# Mutating a minibinder against a protein tyrosine phosphatase

The target is a protein tyrosine phosphatase.

Target sequence: MTKVLFVCLGNICRSPMAEGLLKKMVAEDGQSDRFLIDSAATSTYEVGRSPHKGTKKILENENVDTSQMIARQITEEDFQRFDWIIGMDQSNVEDLQRMAPTDAQHKIHLFLSRVPGKETQNVPDPYYTDNFDETYQLLTEGLKYWMQEWKKDK

Starting minibinder: SRRARRLARRLFRKFLAFLEEDFEDYREEQGIESDEGYEERFEAFAAPRIAHFLPRLARQLAQ

The predicted pose of the binder on its target:
Amino acid sequence: MTKVLFVCLGNICRSPMAEGLLKKMVAEDGQSDRFLIDSAATSTYEVGRSPHKGTKKILENENVDTSQMIARQITEEDFQRFDWIIGMDQSNVEDLQRMAPTDAQHKIHLFLSRVPGKETQNVPDPYYTDNFDETYQLLTEGLKYWMQEWKKDK
Amino acid sequence: SRRARRLARRLFRKFLAFLEEDFEDYREEQGIESDEGYEERFEAFAAPRIAHFLPRLARQLAQ
Repeated sequence: MTKVLFVCLGNICRSPMAEGLLKKMVAEDGQSDRFLIDSAATSTYEVGRSPHKGTKKILENENVDTSQMIARQITEEDFQRFDWIIGMDQSNVEDLQRMAPTDAQHKIHLFLSRVPGKETQNVPDPYYTDNFDETYQLLTEGLKYWMQEWKKDK
Repeated sequence: SRRARRLARRLFRKFLAFLEEDFEDYREEQGIESDEGYEERFEAFAAPRIAHFLPRLARQLAQ
């Protein structure tokens, strides 16, 4: 089983979008039972909120149910439970590195790190850019390469 | 420069308008129906979000 946690600052824009898109991808491949997929925030700013309306719109267009998604801060239990803890930008990765115990450091990755030519790029935070389509396109591209890696590791 | 200041003001004003919309969504989600202390509540909501916006704006203007 592949256990993936997507992490961004607030858990209302980028990380729930990635969670929903990956859940859709694995369901279409008939592999939902092989994955545990969730998302969390590094901060408490949005704890308790549903996904931002821009993220909801994209996920609803993809026929992904967002009604059970609630913003939460990452916990110590998350570092033990998940195999892959994927930050959307360098700031997320740095925060995760400060929070994680030593034996969980190897689980932390930058989302675009698997995309040739974009390995050090950030996924833009649409809360500040007002561009959810750009974020959506980058997440879709990056998830393709992550799935290739996770299929090799089956 | 004057152009950089004008751009900064425009971008910040646009961000404040976005924050006001998000604050209304936040109020609806939290069940806040009273207008009591509205400006103080908005300022508390906006402060951490502005704090994250300003460094991004500064980097954009430095380019």

All structures and binding outcomes here are predictions drawn from modeled interfaces, not measurements.

## The binder's two helices

The first mutant is Phe15Leu/Glu29Ile/Pro48Ala, with positions 15 and 29 in binder helix 1 and position 48 in helix 2. The starting design has no reliable placement on the target, so the old residues have no assignable contacts. The mutant is predicted to impair binding. Its placement is also uncertain, leaving the loss unexplained.

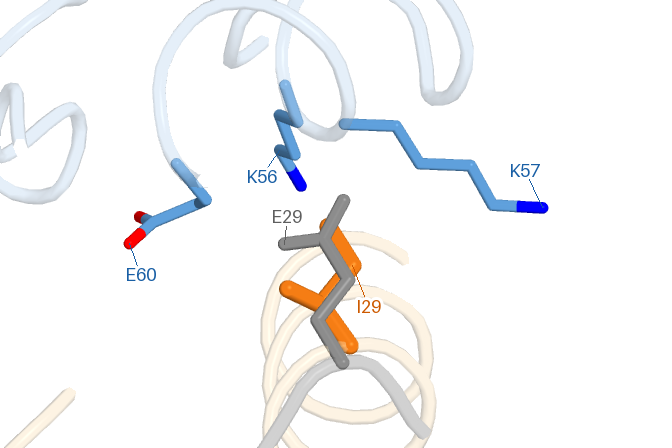
Glu29Ile near target Lys56, Lys57 and Glu60, with the old binder laid onto the new pose, the old side chain gray, the new one orange and target residues blue. Dashes in these pictures mark polar contacts in a single prediction; some don't hold up in repeat predictions, and the text doesn't count them.

Tyr26Ala/Pro48Trp/Arg49Ala removes a ring from helix 1 and changes neighboring residues in helix 2, all without known partners. It is predicted to impair binding relative to the start. Again, no trustworthy pose emerges to suggest why.

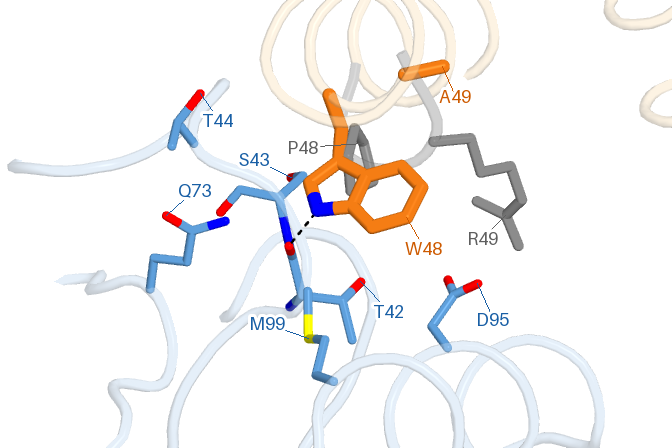
Pro48Trp/Arg49Ala near target Thr42, Ser43, Thr44 and Met99, with the old binder laid onto the new pose.

Glu21Asp/Arg49His shortens an acid in helix 1 and replaces a long cation in helix 2, neither with defined contacts. The pair is predicted to improve binding and becomes the parent sequence, on which further mutants are built. A credible pose appears: Asp21 forms a salt bridge with target Lys53, while His49 rests against target Tyr45 and Tyr127 and hydrogen-bonds to Glu46 and Tyr127. A compact polar ring may suit this aromatic patch, though either mutation could account for the gain.

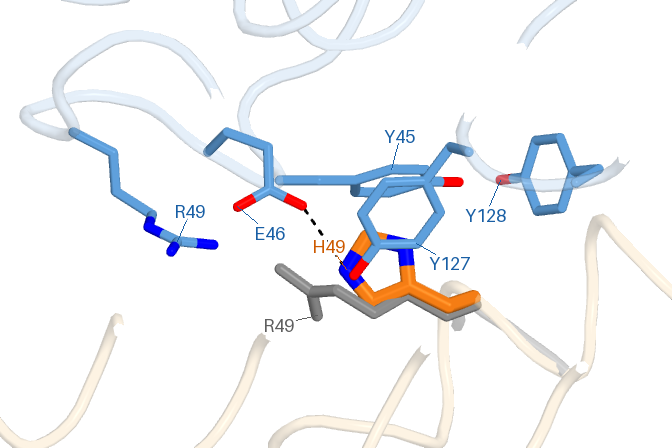
Arg49His among target Tyr45, Glu46, Arg49, Tyr127 and Tyr128.

## Around target Lys53, Arg49 and Tyr127

In Asp25Glu/Phe45Tyr/Arg56Tyr, the original Asp25 pairs with target Lys53, and Phe45 grazes target Arg49 and Tyr127. Arg56, in helix 2, lies against target Tyr128 and bridges to Asp89, close to the positive Arg14. This mutant is predicted to impair binding greatly. It has no dependable pose, so the damage cannot be traced to one mutation.

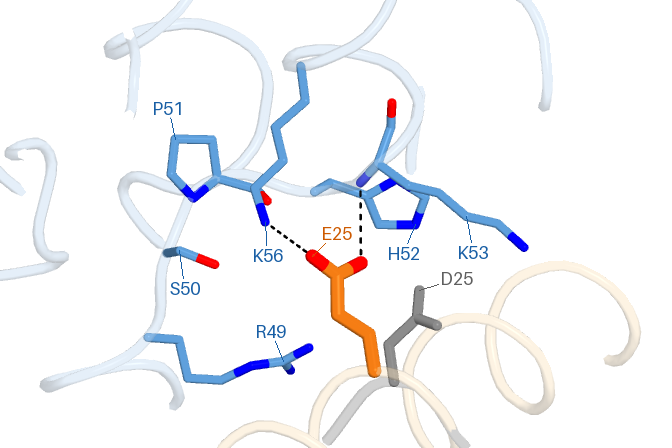
Asp25Glu beside target Arg49, His52, Lys53 and Lys56.

Phe15Tyr/Asp22Tyr alters helix 1, where Phe15 touches target Tyr127 and Tyr128. Asp22 forms a salt bridge with target Arg49 and a hydrogen bond with Tyr127, despite the nearby acid Glu46. Binding is predicted to be severely impaired, and the binder no longer settles in a clear position. Losing the aspartate's polar links is one plausible cause.

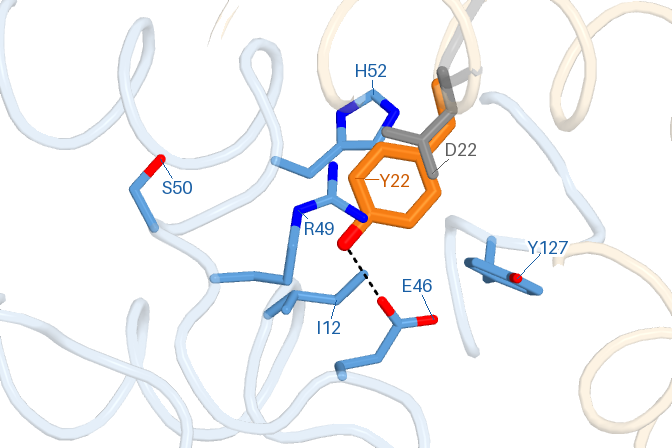
Asp22Tyr with target Glu46, Arg49, His52 and Tyr127.

Next comes Phe18Tyr/His49Phe. Phe18, in helix 1, sits against target His52, Tyr127, Asp130 and Phe132, and His49 hydrogen-bonds to target Glu46 and Tyr127. The prediction is strongly impaired binding, with no reliable pose. Phenylalanine cannot make histidine's hydrogen bonds, though the added hydroxyl at 18 may also fit poorly.

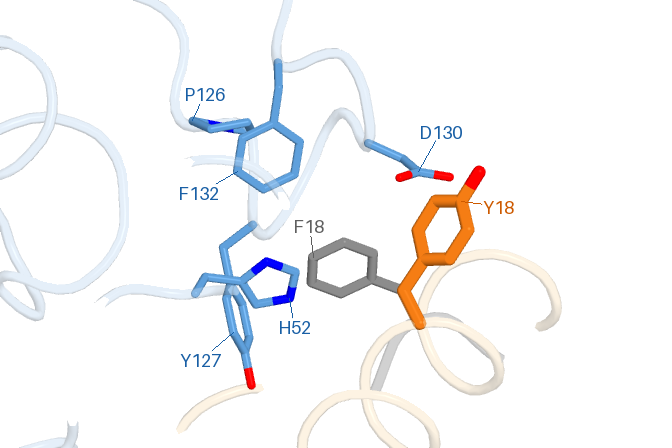
Phe18Tyr laid onto the parent's pose, near target His52, Tyr127, Asp130 and Phe132.

Asp25Glu/Glu29Ala changes the acid lying against target Lys53, along with Glu29, which pairs with target Arg49 and hydrogen-bonds to the backbone and side chain of Ser50. These mutations are predicted to impair binding. The pose shifts: Glu25 still touches target Lys53 but pairs with Lys56, and Ala29 only brushes target Glu60. The original acids may help hold helix 1 in register.

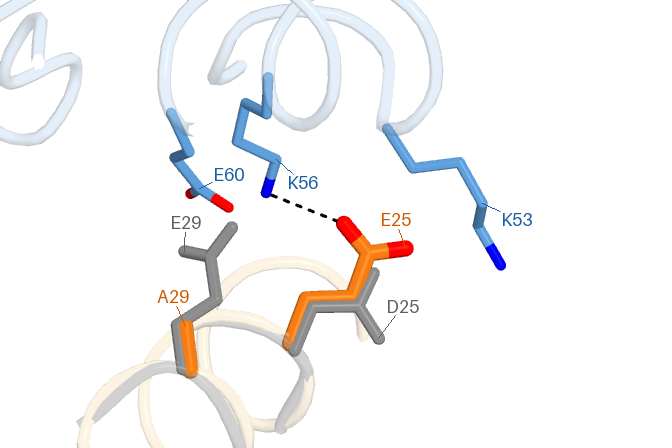
Asp25Glu/Glu29Ala near target Lys53, Lys56 and Glu60, with the old binder laid onto the new pose.

Asp22Phe/Arg56Tyr puts rings in place of the acid linking target Arg49 and Tyr127 and the arginine beside target Tyr128. It is predicted to impair binding sharply, and the placement becomes uncertain. This echoes the earlier aromatic at 22, but Arg56Tyr could also contribute.

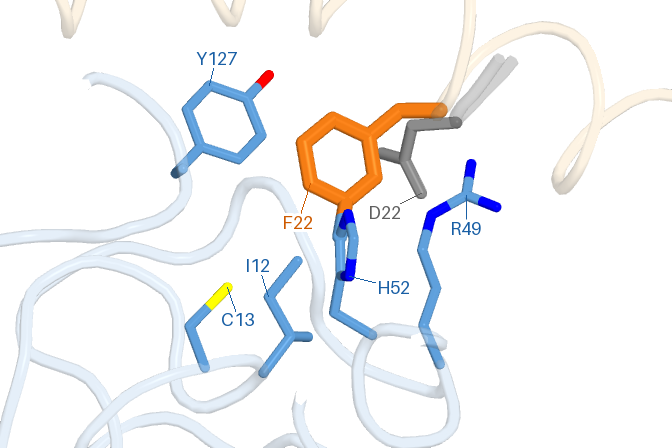
Asp22Phe near target Ile12, Arg49, His52 and Tyr127.

## Around target Tyr128 and Asp130

Leu19Tyr/His52Tyr replaces a helix 1 leucine touching target Tyr127 and a helix 2 histidine nestled against target Leu9, Tyr45 and Tyr128. A large impairment of binding is predicted, and no convincing pose remains. Both replacements are bulkier, so crowding is a possible reason.

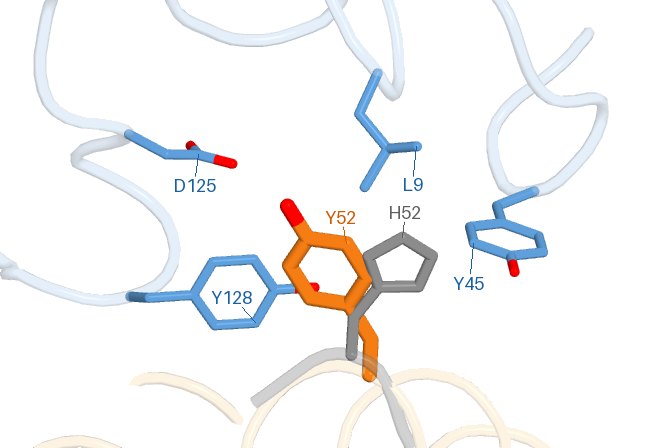
Binder His52Tyr among target Leu9, Tyr45, Asp125 and Tyr128.

Phe18Leu/Leu19Lys/Arg56Met changes hydrophobic neighbors of target Tyr127 and the arginine paired with target Asp89. The combination is predicted to impair binding. Leu18 touches only target Asp130, Lys19 lies along target Tyr127 and hydrogen-bonds to its backbone, and Met56 hardly reaches target Tyr128. Binder Phe15, His52 and Phe53 also lose contact with target Tyr127, Tyr45 and Tyr128, respectively, suggesting a looser fit around the tyrosines.

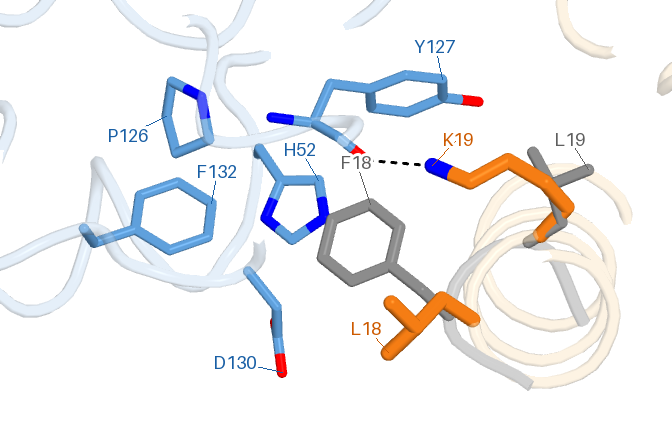
Phe18Leu/Leu19Lys beside target His52, Tyr127, Asp130 and Phe132.

Arg56Trp, on its own, replaces the arginine that touches target Tyr128, pairs with Asp89 and approaches Arg14. It is predicted to improve binding greatly and joins the parent sequence. Trp56 lies against target Tyr128, while binder His52 loses its contact with that ring. Broad aromatic packing and relief from charge repulsion probably outweigh the lost salt bridge. Tyrosine and methionine also remove the charge, but their accompanying mutations prevent a fair comparison.

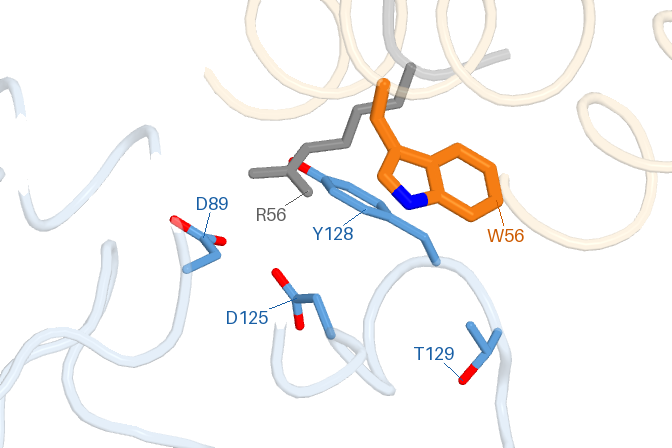
Arg56Trp with target Asp89, Asp125, Tyr128 and Thr129.

Phe18Asn/Gln30Trp replaces the ring touching target His52, Tyr127, Asp130 and Phe132, plus a helix 1 glutamine with no lasting partner. Against the new parent sequence, it is predicted to impair binding heavily. Asn18 retains only target Asp130, Trp30 meets target Gly48, and binder His52 gains a hydrogen bond to target Tyr45. Burying a polar amide at 18 may be costly, although the tryptophan's effect cannot be separated out.

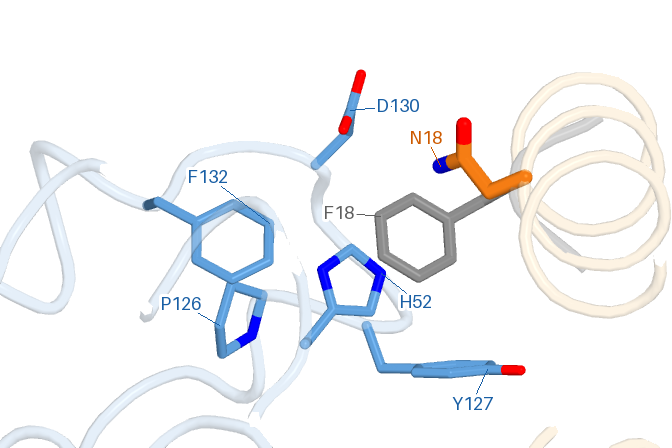
Phe18Asn near target His52, Tyr127, Asp130 and Phe132.

## Along the contact face of helix 1

Asp22Ser/Glu29Asp shrinks the acids that pair with target Arg49 and hydrogen-bond to Tyr127 and Ser50, respectively. Predicted binding is greatly impaired, and the binder cannot be placed reliably. Serine lacks the charge and aspartate has less reach than glutamate, so either could disrupt this network.

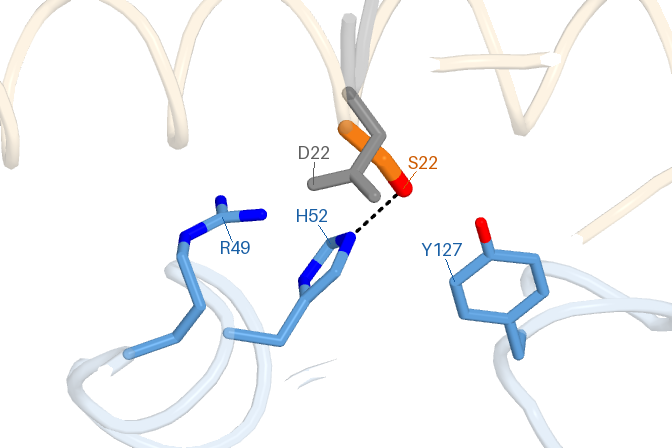
Asp22Ser beside target Arg49, His52 and Tyr127.

Lys14Asp/Leu19Trp/Tyr26His alters residues resting on target Asp130, Tyr127 and Arg49, respectively. The mutant is predicted to impair binding severely and lacks a clear pose. An acid at 14 might repel target Asp130, while tryptophan, like tyrosine before it, may be too large for position 19.

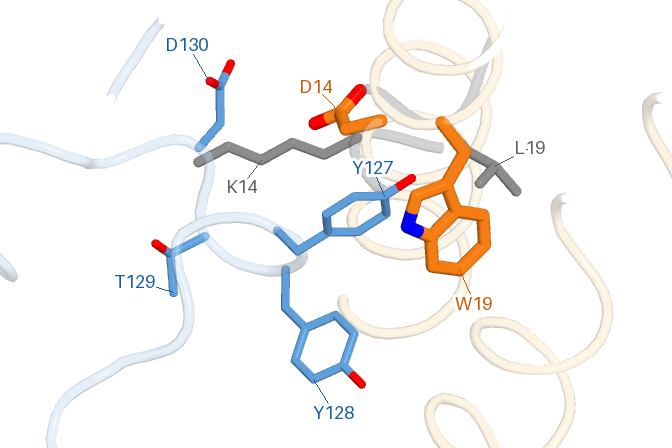
Lys14Asp/Leu19Trp laid onto the parent's pose, near target Tyr127, Tyr128, Thr129 and Asp130.

In Ala4Leu/Phe18Leu/Arg41Lys, neither Ala4 in helix 1 nor Arg41 in helix 2 consistently touches the target, whereas Phe18 contacts target His52, Tyr127, Asp130 and Phe132. The set is predicted to improve binding, and all three mutations enter the parent sequence. Leu4 and Lys41 still lack steady partners, and Leu18 keeps only target Asp130. Elsewhere, binder His52 gains a hydrogen bond to target Tyr45, and Trp56 reaches target Thr129. Helix 2 may be seated better, but Leu18 and that hydrogen bond each also occur in poorer mutants, so the contacts do not fully explain the gain.

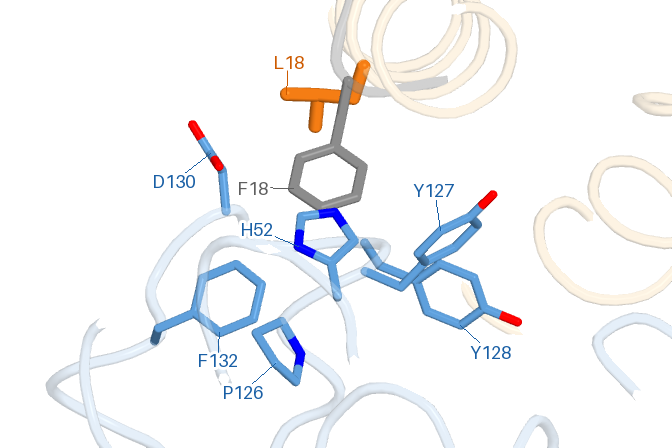
Phe18Leu with target His52, Tyr127, Tyr128, Asp130 and Phe132.

Leu18Gln/Leu19Glu puts polar groups where leucines touch target Asp130 and Tyr127. It is predicted to impair binding by a wide margin. The new side chains hydrogen-bond to those same partners, binder His49 gains a bond to target Tyr127, and Phe45 meets target Arg49. However, Glu29 loses its salt bridge to target Arg49, and binder His52 its bond to target Tyr45. The new bonds probably cannot repay these losses and the cost of stripping water from polar groups.

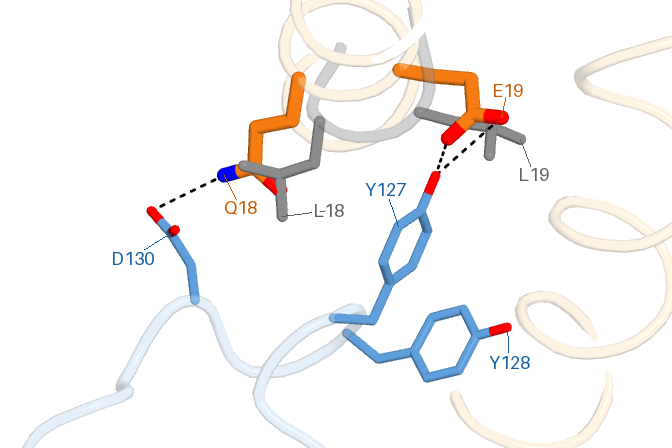
Leu18Gln/Leu19Glu beside target Tyr127, Tyr128 and Asp130.

Lys14Glu/Asp25Ser changes a lysine that now has no persistent contact and an aspartate paired with target Lys53. Impaired binding is predicted. Glu14 finds no stable partner, and Ser25 merely skims target Arg49 and Lys53. The missing salt bridge is the likelier cause, though the charge reversal at 14 may contribute.

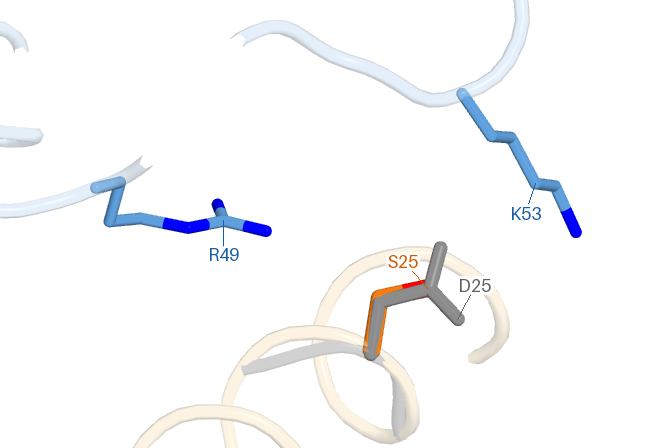
Asp25Ser near target Arg49 and Lys53.

## The whole interface

The best design overall carries Ala4Leu/Phe18Leu/Glu21Asp/Arg41Lys/Arg49His/Arg56Trp. Its interface is modeled with confidence, and it is predicted to bind far better than the start.

Final sequence: SRRLRRLARRLFRKFLALLEDDFEDYREEQGIESDEGYEEKFEAFAAPHIAHFLPWLARQLAQ

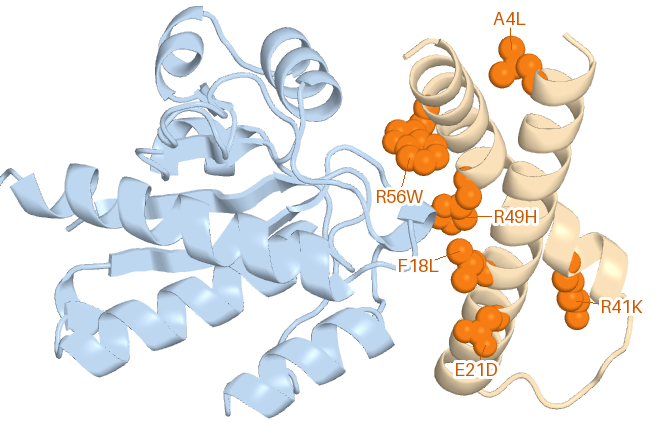
The final complex, with the target pale blue, the binder pale orange and side chains that differ from the start as orange spheres.

On helix 1, the predictions favor acids facing the target's basic patch: Asp21 and Asp25 for target Lys53, and Asp22 and Glu29 for target Arg49, with hydrogen bonds to Tyr127 and Ser50. Binder Tyr26 also rests on that arginine. Nearby, they favor hydrophobic side chains, with Phe15, Leu18 and Leu19 covering target Tyr127, Tyr128 and Asp130.

On helix 2, they favor rings. Binder His49 and His52 combine packing with hydrogen bonds to target Glu46 and Tyr45, while Pro48 and Phe53 lie against target Tyr45 and Tyr128, respectively. Tryptophan in place of arginine at 56, against target Tyr128 and Thr129, is the only gain tied to a single mutation.

The predictions argue against removing or resizing the acids at 22, 25 and 29, placing polar side chains at 18 or 19, putting large rings at 19, or swapping the histidines for bulkier aromatics. These cautions come from combined mutations, so each is less certain than the preference for Trp56.